Biochemist: The target is a Tlde1 domain-containing protein from Rhodanobacter: MSWTYHQATGELDHNGKKVATGYAGKRPWQNHPQFQSLPKKGPLPQGKYTIGPPFHDKHTGIYSLRLTPDMHNQMFGRSLFLIHGANSKHPDDSSDGCIVVAPWVRHAIVASGDRVLEVVP

The starting design is a 70-residue minibinder: DREFSDEQLIYVAIAFLSSGGSRGAEDILRQIDRRVAKYARSGSEAYRDFKVLQRVFREYVRRLRAAAAQ

A model of the two together, with the target as the first chain:
Amino acid sequence: MSWTYHQATGELDHNGKKVATGYAGKRPWQNHPQFQSLPKKGPLPQGKYTIGPPFHDKHTGIYSLRLTPDMHNQMFGRSLFLIHGANSKHPDDSSDGCIVVAPWVRHAIVASGDRVLEVVP
Amino acid sequence: DREFSDEQLIYVAIAFLSSGGSRGAEDILRQIDRRVAKYARSGSEAYRDFKVLQRVFREYVRRLRAAAAQ
């Protein structure tokens, strides 16, 4: 029982079934697994993460979810990842590495009770 | 002939990666190589960015050459 985020396509699956499409990383670097090591630009690194409870973040807005990487992930010195919403002024470029998806998707994640996220190519 | 600005070069290189295009890719790699050399002793964000881009784009060009050789 887990969520899977695909770096290259932005696809978010639950238990192997597509739920939504988002993005991670800053344009033009976003959605390229090859740049996952690049701070503030590439998508969040591949690996396992625990999804935290919803909170309100001053910068990323309502219903943000903290991602805590597994200790065995290769994080390339990168940290502080979330699942959050888009900035309305920059709807396609609101990430410096975090996963951006619509509010209903974030609510679906929480409602599922599944706190495991796997990030893959 | 015309050398791209840093920002333009990054966008063009990533467009190649996204599209799978081959025409002109070696010229783009040559420009990336020059940027890495330009910034080599700076330790700057530009050096970090271009070094990663260089590694990625060299692999891309290597794959294009291998595909063309089949």
């Amino acid at each position: 029982m887990s969520w899977t985020y695909h770096q290259a396509t932005g696809e978010l699956d639950h238990n192997g079934k597509k739920v939504a499409t988002g993005y991670a990383g800053k344009r033009p670097w976003q959605n390229h697994p090859q740049f996952q090591s690049l701070p503030k630009k590439g998508p969040l690194p591949q690996g396992k993460y625990t999804i935290g409870p919803p909170f309100h973040d001053k910068h990323t807005g309502i219903y943000s979810l903290r991602l805590t990487p597994d200790m065995h992930n290769q994080m390339f010195g990168r940290s502080l990842f979330l699942i959050h919403g888009a900035n309305s002024k920059h709807p396609d470029d609101s990430s410096d590495g975090c996963i951006v998806v619509a509010p209903w998707v974030r609510h679906a994640i929480v409602a599922s009770g599944d706190r495991v996220l796997e990030v893959v190519p | 002939d015309r050398e791209f600005s840093d920002e333009q070069l990054i966008y063009v290189a990533i467009a190649f990666l996204s599209s799978g295009g081959s025409r002109g890719a070696e010229d783009i790699l040559r420009q990336i190589d020059r940027r890495v050399a330009k910034y080599a002793r700076s330790g700057s964000e530009a050096y970090r960015d271009f070094k990663v881009l260089q590694r990625v784009f060299r692999e891309y060009v290597r794959r294009l050459r291998a595909a063309a050789a089949q």

Where do they meet?

Structural biologist: On target loops, between Arg27 and Lys41. The binder's helix 1 lies against target Pro28, Trp29, His32 and Phe35, while helix 3 covers Trp29, Gln34, Phe35, Leu38, Pro39 and Lys41. All structures and outcomes here come from computation, not from laboratory measurement.

Biochemist: How does the candidate Ile14Phe/Arg55Thr fare?

Structural biologist: Ile14, on helix 1, nestles against target Pro28, Trp29 and Phe35; Arg55, on helix 3, only grazes Gln34 and Ser37. The candidate ranks far worse, so the starting design remains the running best. No reliable binding arrangement emerges. A phenyl ring may be too bulky at position 14, but the two swaps cannot be judged separately.

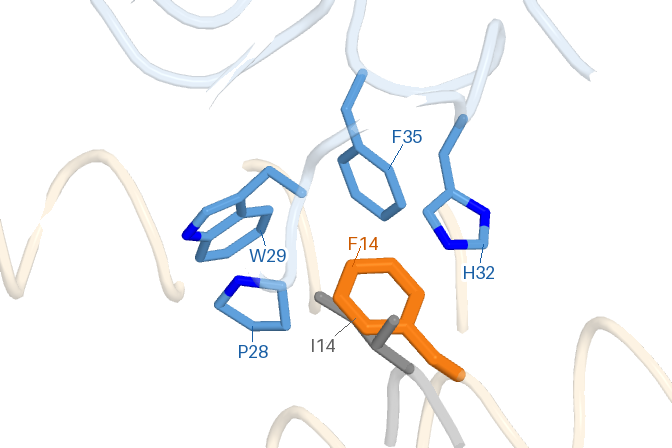
Ile14Phe, with the old side chain gray, the new one orange, and target Pro28, Trp29, His32 and Phe35 blue. These views use one predicted model apiece and draw its polar contacts as dashes; the text goes by what most predictions agree on, which may be fewer bonds.

Biochemist: What about Val52His?

Structural biologist: Val52, on helix 3, rests on target Phe35 and Leu38. This swap ranks better and is carried forward. Histidine keeps the Leu38 contact and trades Phe35 for Ser37, with which it forms a hydrogen bond. Its ring probably suits a spot where a greasy side chain adjoins a polar one, since it can engage both.

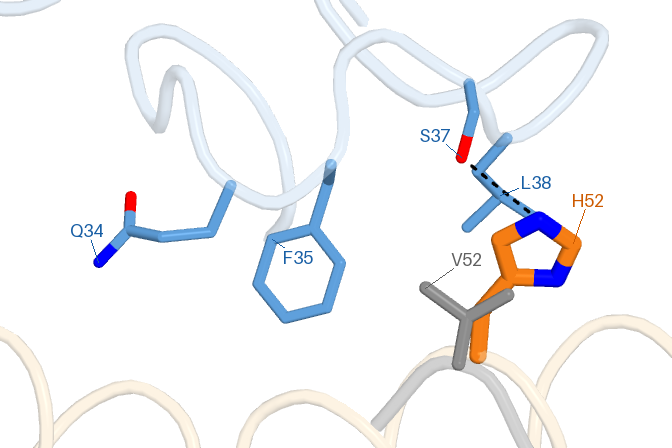
Val52His beside target Gln34, Phe35, Ser37 and Leu38.

Biochemist: And Glu45Leu/Leu53Phe, both on helix 3?

Structural biologist: Glu45 brushes target Lys40, and Leu53 now lies against Trp29 and Phe35. The pair ranks far worse than the running best and is dropped. The binder cannot be placed with confidence. Phenylalanine might crowd the two target rings, though losing an acid near the target's lysines could also matter.

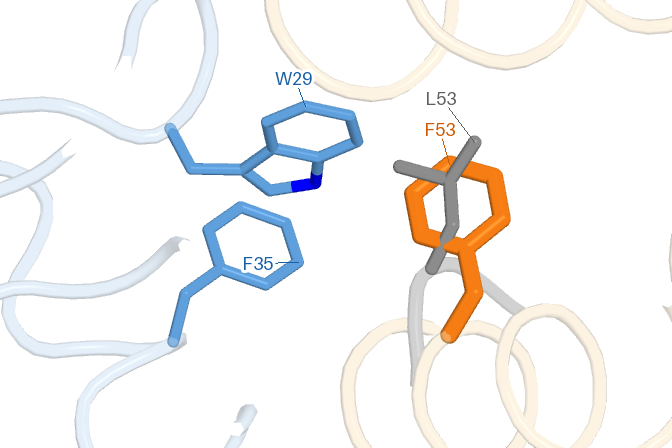
Leu53Phe with target Trp29 and Phe35.

Biochemist: What happens with Arg35Lys/Asp49Ile?

Structural biologist: Binder Arg35, on helix 2, has no lasting target contact. Asp49, on helix 3, touches target Trp29 and forms a salt bridge with Lys41. The ranking is far worse, and neither swap stays. The docking becomes uncertain. Isoleucine cannot pair with a positive charge, making it the likelier culprit, though it is not tested alone.

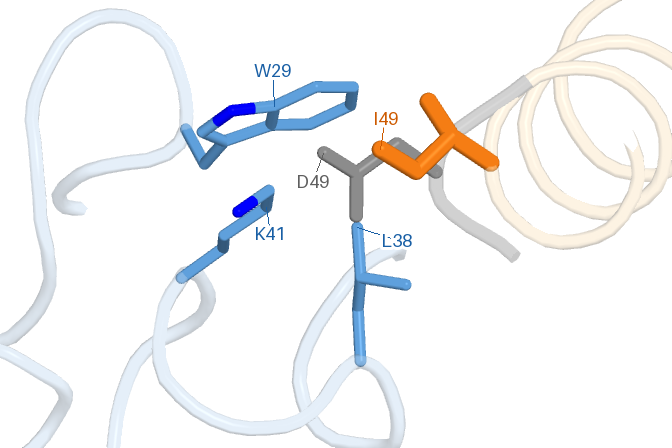
Asp49Ile near target Trp29, Leu38 and Lys41.

Biochemist: How about Ile14Glu/Arg48Phe?

Structural biologist: In the running best, Ile14 sits among target Pro28, Trp29, His32 and Phe35, while Arg48, on helix 3, lies along Leu38 and Pro39. This candidate ranks far worse and is set aside. There is no dependable complex to inspect, but burying a carboxylate among those rings would plausibly be costly. Phenylalanine's share is unknown.

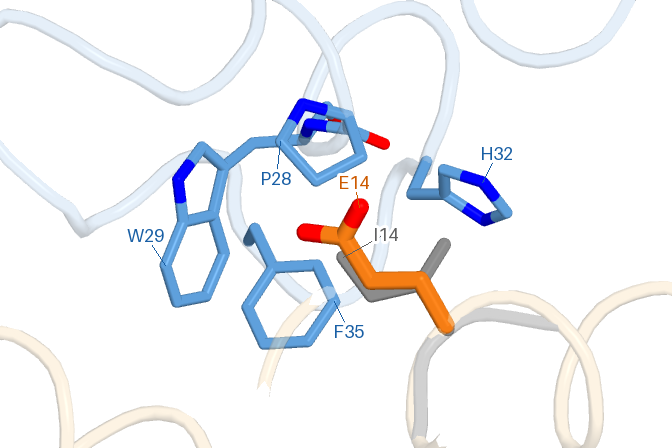
Ile14Glu, laid onto the earlier design's pose, with target Pro28, Trp29, His32 and Phe35.

Biochemist: What does Ala37Glu/Val56Gln do?

Structural biologist: Binder Ala37, on helix 2, makes no regular contact; Val56, on helix 3, leans on target Gln34 and Phe35. Together the swaps rank far worse and are discarded. The binder finds no convincing position. A longer, polar glutamine may cover Phe35 poorly, although an effect of the helix 2 swap cannot be excluded.

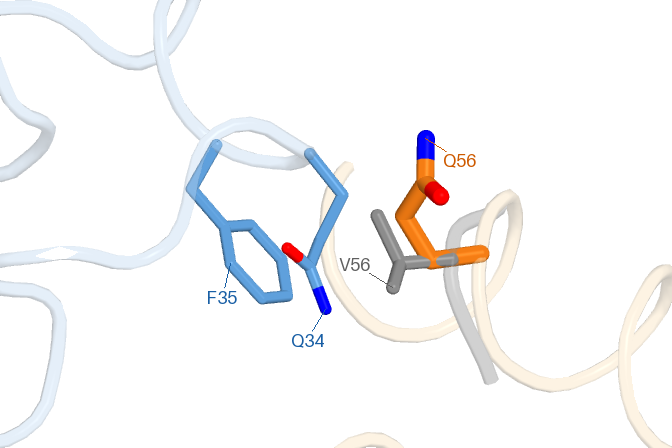
Val56Gln alongside target Gln34 and Phe35.

Biochemist: And Ile10Lys/Ser18Glu, on helix 1?

Structural biologist: Ile10 touches target Pro28 and Trp29, while Ser18 now just reaches His32. The candidate ranks about level with the running best and is not adopted. Glu18 rests against His32 and hydrogen-bonds to it, and binder Glu45 gains a salt bridge with target Lys41. However, Lys10 keeps only the Trp29 packing and brings a positive charge near Lys41. Gains and losses may cancel.

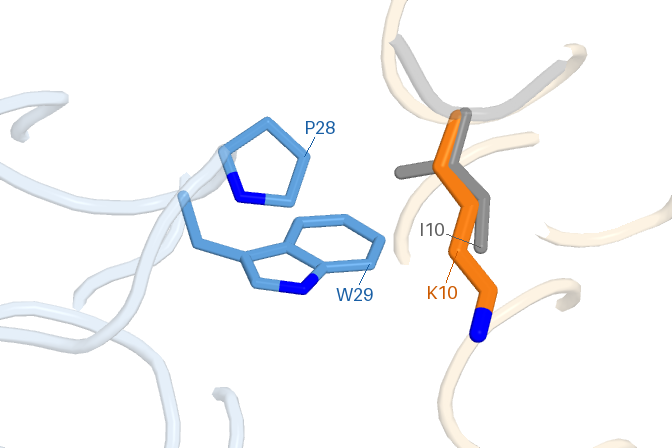
Ile10Lys next to target Pro28 and Trp29.

Biochemist: Where does Ile14Val/Asp49Trp land?

Structural biologist: Ile14 contacts target Pro28, Trp29, His32 and Phe35, and Asp49 meets Trp29 and pairs with Lys41. It ranks far worse, leaving the running best unchanged. No trustworthy pose results. Valine offers less nonpolar surface, while tryptophan replaces a charge with a large ring; either could be responsible.

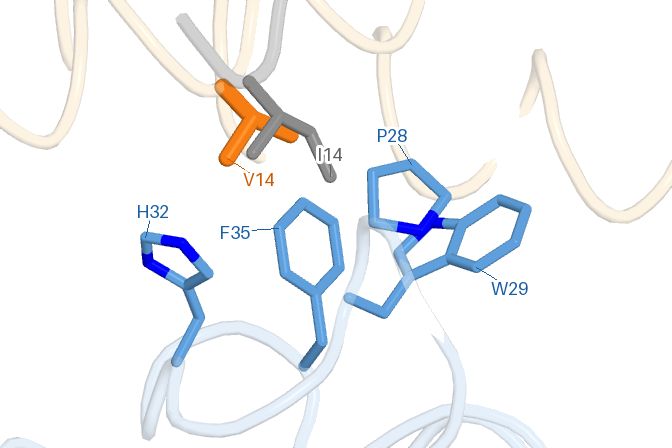
Ile14Val among target Pro28, Trp29, His32 and Phe35.

Biochemist: What about Arg48Gly by itself?

Structural biologist: Arg48 runs across target Leu38 and Pro39. Glycine ranks worse and is not kept. The binder's placement becomes doubtful. With no side chain, glycine offers little to Pro39, and its flexibility may also loosen helix 3.

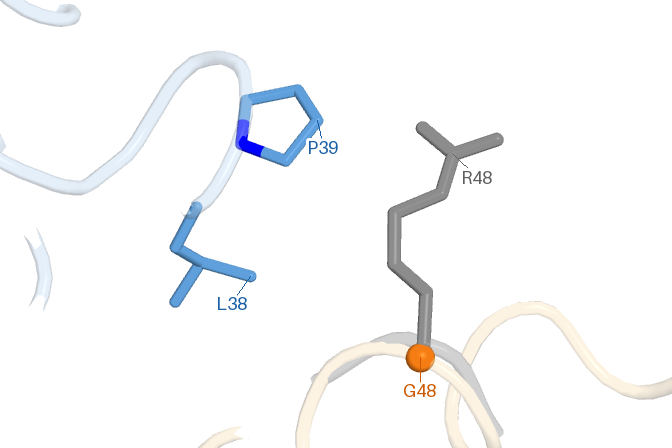
Arg48Gly with target Leu38 and Pro39.

Biochemist: And Arg48Lys/Asp49Asn?

Structural biologist: Arg48 has those same contacts, and Asp49 engages target Trp29 and Lys41. This pair ranks far worse, so it is dropped. The prediction settles on no clear complex. Lysine preserves its position's charge, whereas asparagine keeps aspartate's approximate shape but is neutral. That points to the lost salt bridge, without isolating it.

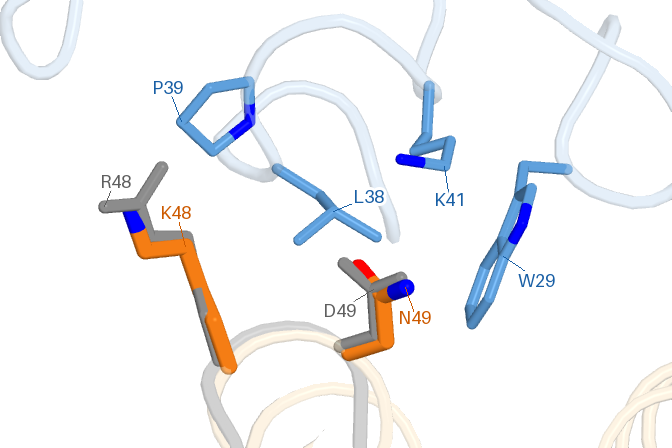
Arg48Lys/Asp49Asn facing target Trp29, Leu38, Pro39 and Lys41.

Biochemist: How does Ser18Asp/Lys51Val compare?

Structural biologist: Ser18 skims target His32, and Lys51, on helix 3, has no consistent partner. The candidate ranks better and becomes the running best. Asp18 presses against His32 and hydrogen-bonds to it, while Val51 still makes no steady contact. A carboxylate is a good acceptor for a histidine NH, which may explain the gain, though the swap at 51 could contribute.

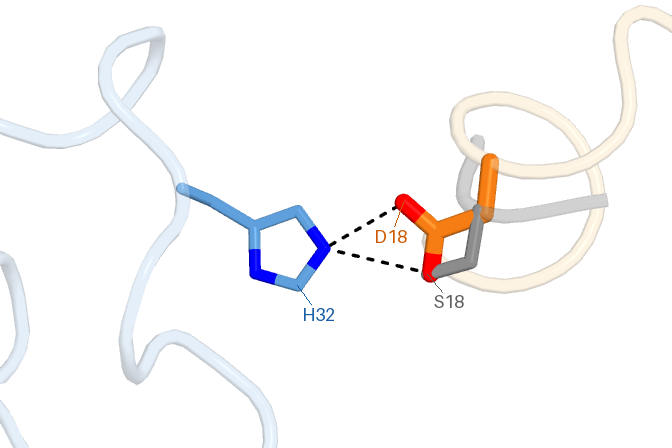
Ser18Asp beside target His32.

Biochemist: What comes of Ser5Asp/Arg48Thr?

Structural biologist: Ser5, in a binder loop, has no stable target contact. Arg48 touches target Leu38 and Pro39, with its charge close to Lys41. The result ranks better, and both swaps are carried forward. Thr48 retains Pro39, Asp5 gains no partner, and binder Glu45 and Asp49 now both settle against Lys41. Removing a competing positive charge plausibly helps that lysine approach the acids, but Asp5 also makes the binder more negative, so the credit is uncertain.

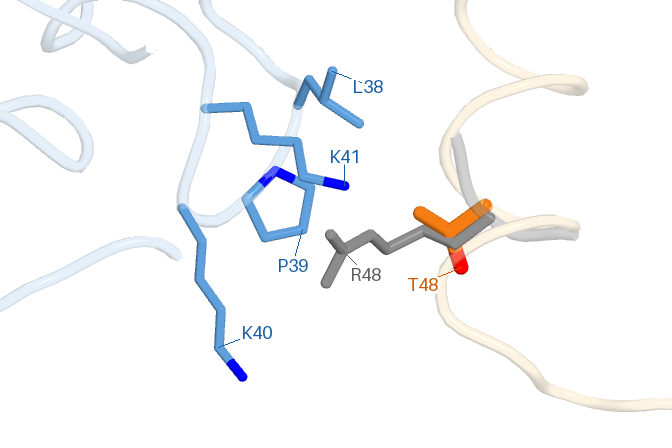
Arg48Thr near target Leu38, Pro39, Lys40 and Lys41.

Biochemist: And Leu17Ile/Ala46Glu?

Structural biologist: Leu17, on helix 1, rests on target Phe35; Ala46, on helix 3, holds no steady contact. This candidate ranks better and takes over as the running best. Ile17 only brushes Gln34 and Phe35, and Glu46 finds no lasting partner, so the contacts do not explain the improvement.

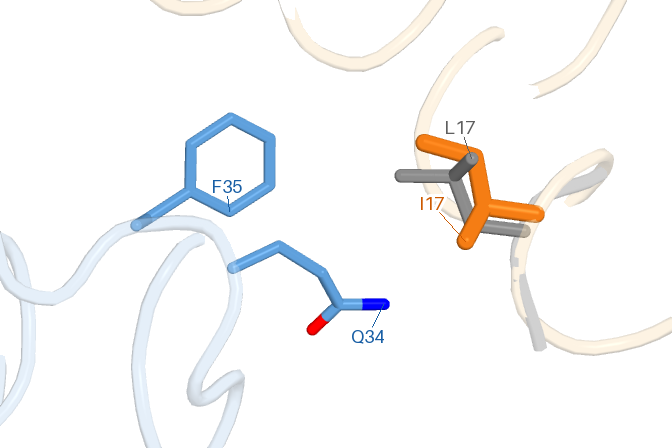
Leu17Ile with target Gln34 and Phe35.

Biochemist: What about Ile14Val/Leu53Phe?

Structural biologist: Both original residues touch target Trp29 and Phe35, and Ile14 also reaches Pro28 and His32. The combination ranks far worse and is rejected. No credible binding geometry remains. Shrinking one side chain while enlarging the other may spoil the fit around the target's rings, even though both stay hydrophobic.

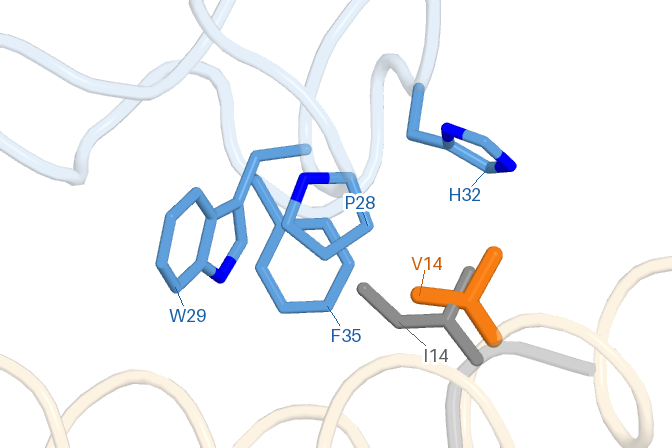
Ile14Val amid target Pro28, Trp29, His32 and Phe35.

Biochemist: How does Ile10Tyr do?

Structural biologist: Ile10 lies against target Pro28 and Trp29. Tyrosine ranks worse, so isoleucine stays. Tyr10 holds Trp29 but loses Pro28, and binder Asp49 loses its own contact with Trp29. The larger ring seems to disturb how the binder fits around that tryptophan.

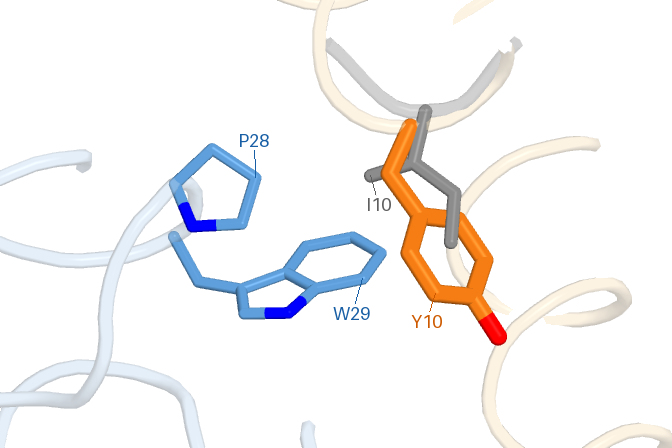
Ile10Tyr beside target Pro28 and Trp29.

Biochemist: And Glu45Leu/Asp49Glu?

Structural biologist: Both acids lie against target Lys41 and form salt bridges with it, and Asp49 also touches Trp29. The candidate ranks worse and is not retained. Leu45 makes no steady contact. Glu49 keeps Trp29 and the salt bridge but no longer fits closely against Lys41. One acid probably holds that lysine less well than two snugly placed ones.

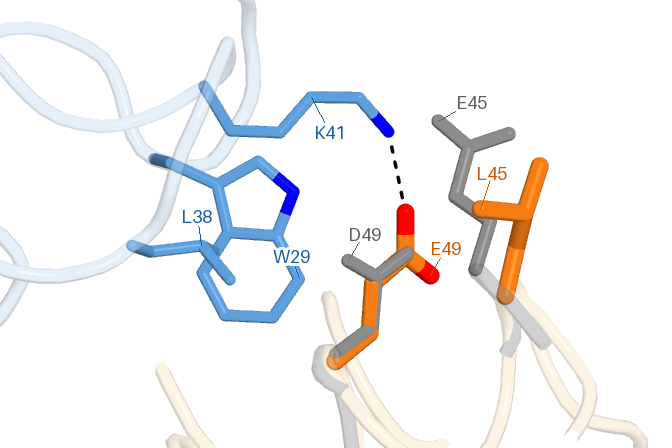
Glu45Leu/Asp49Glu with target Trp29, Leu38 and Lys41.

Biochemist: What is the effect of Tyr11Glu?

Structural biologist: Tyr11, on helix 1, covers target Pro28. The ranking is essentially unchanged, and the running best keeps tyrosine. Glu11 still touches Pro28, and binder Arg55 gains a hydrogen bond to the backbone of target Gln34. The proline contact apparently does not require an aromatic ring.

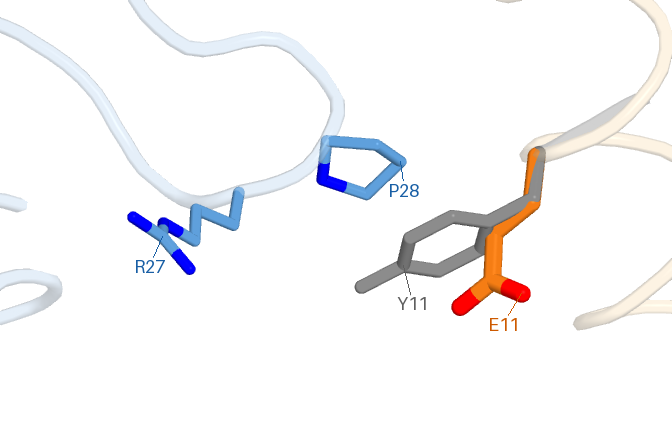
Tyr11Glu near target Arg27 and Pro28.

Biochemist: How about Ile14Leu/Val56Leu?

Structural biologist: Ile14 meets target Pro28, Trp29, His32 and Phe35, and Val56 meets Gln34 and Phe35. The pair ranks far worse and is dropped. The binder has no reliable placement. Both original side chains branch at the beta carbon, whereas leucine branches farther out, so shape may matter at one or both positions.

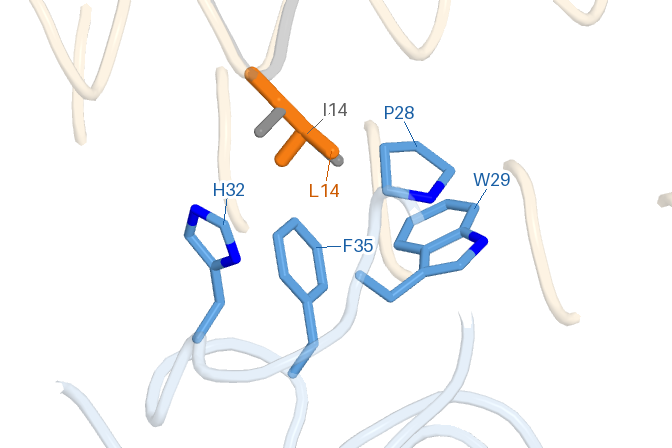
Ile14Leu, laid onto the earlier design's pose, with target Pro28, Trp29, His32 and Phe35.

Biochemist: Which design is best overall?

Structural biologist: The one carrying Ser5Asp/Leu17Ile/Ser18Asp/Ala46Glu/Arg48Thr/Lys51Val/Val52His. It ranks far better than the start, and its interface is predicted with confidence.

Its sequence is: DREFDDEQLIYVAIAFIDSGGSRGAEDILRQIDRRVAKYARSGSEEYTDFVHLQRVFREYVRRLRAAAAQ

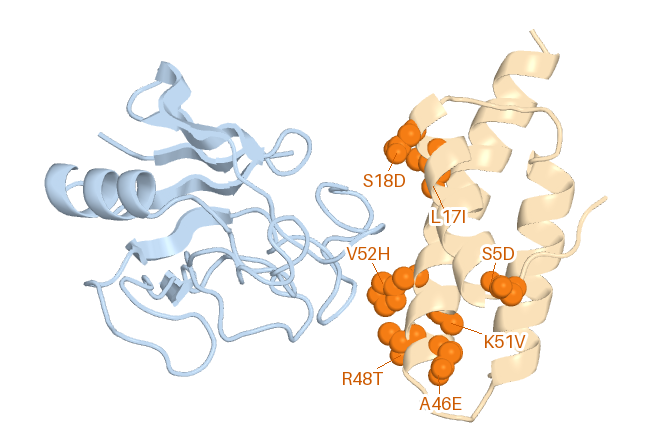
The whole final complex, with the target pale blue, the binder pale orange, and side chains that differ from the start as orange spheres.

Biochemist: So what does this target want from a binder?

Structural biologist: The predictions favor a closely fitted aliphatic core, with binder Ile10, Ile14, Leu53 and Val56 spread over target Pro28, Trp29 and Phe35. Every candidate altering position 14, 53 or 56 ranks far worse, though each carries two swaps. Binder position 11 is more tolerant, accepting tyrosine or glutamate.

Around that core, they favor matched polar partners: binder Asp18 for target His32, and binder Glu45 and Asp49 for target Lys41. Binder His52, the one improvement isolated by a single swap, hydrogen-bonds to both the side chain and backbone of target Ser37 in the final model, where binder Arg55 also bonds to that serine. At binder position 48, a small, neutral threonine appears sufficient to cover target Pro39.

The predictions argue against new aromatic bulk, polar groups or altered branching in the core, against glycine at 48, and against removing the acids at 45 and 49. They also suggest keeping positive binder side chains away from target Lys41.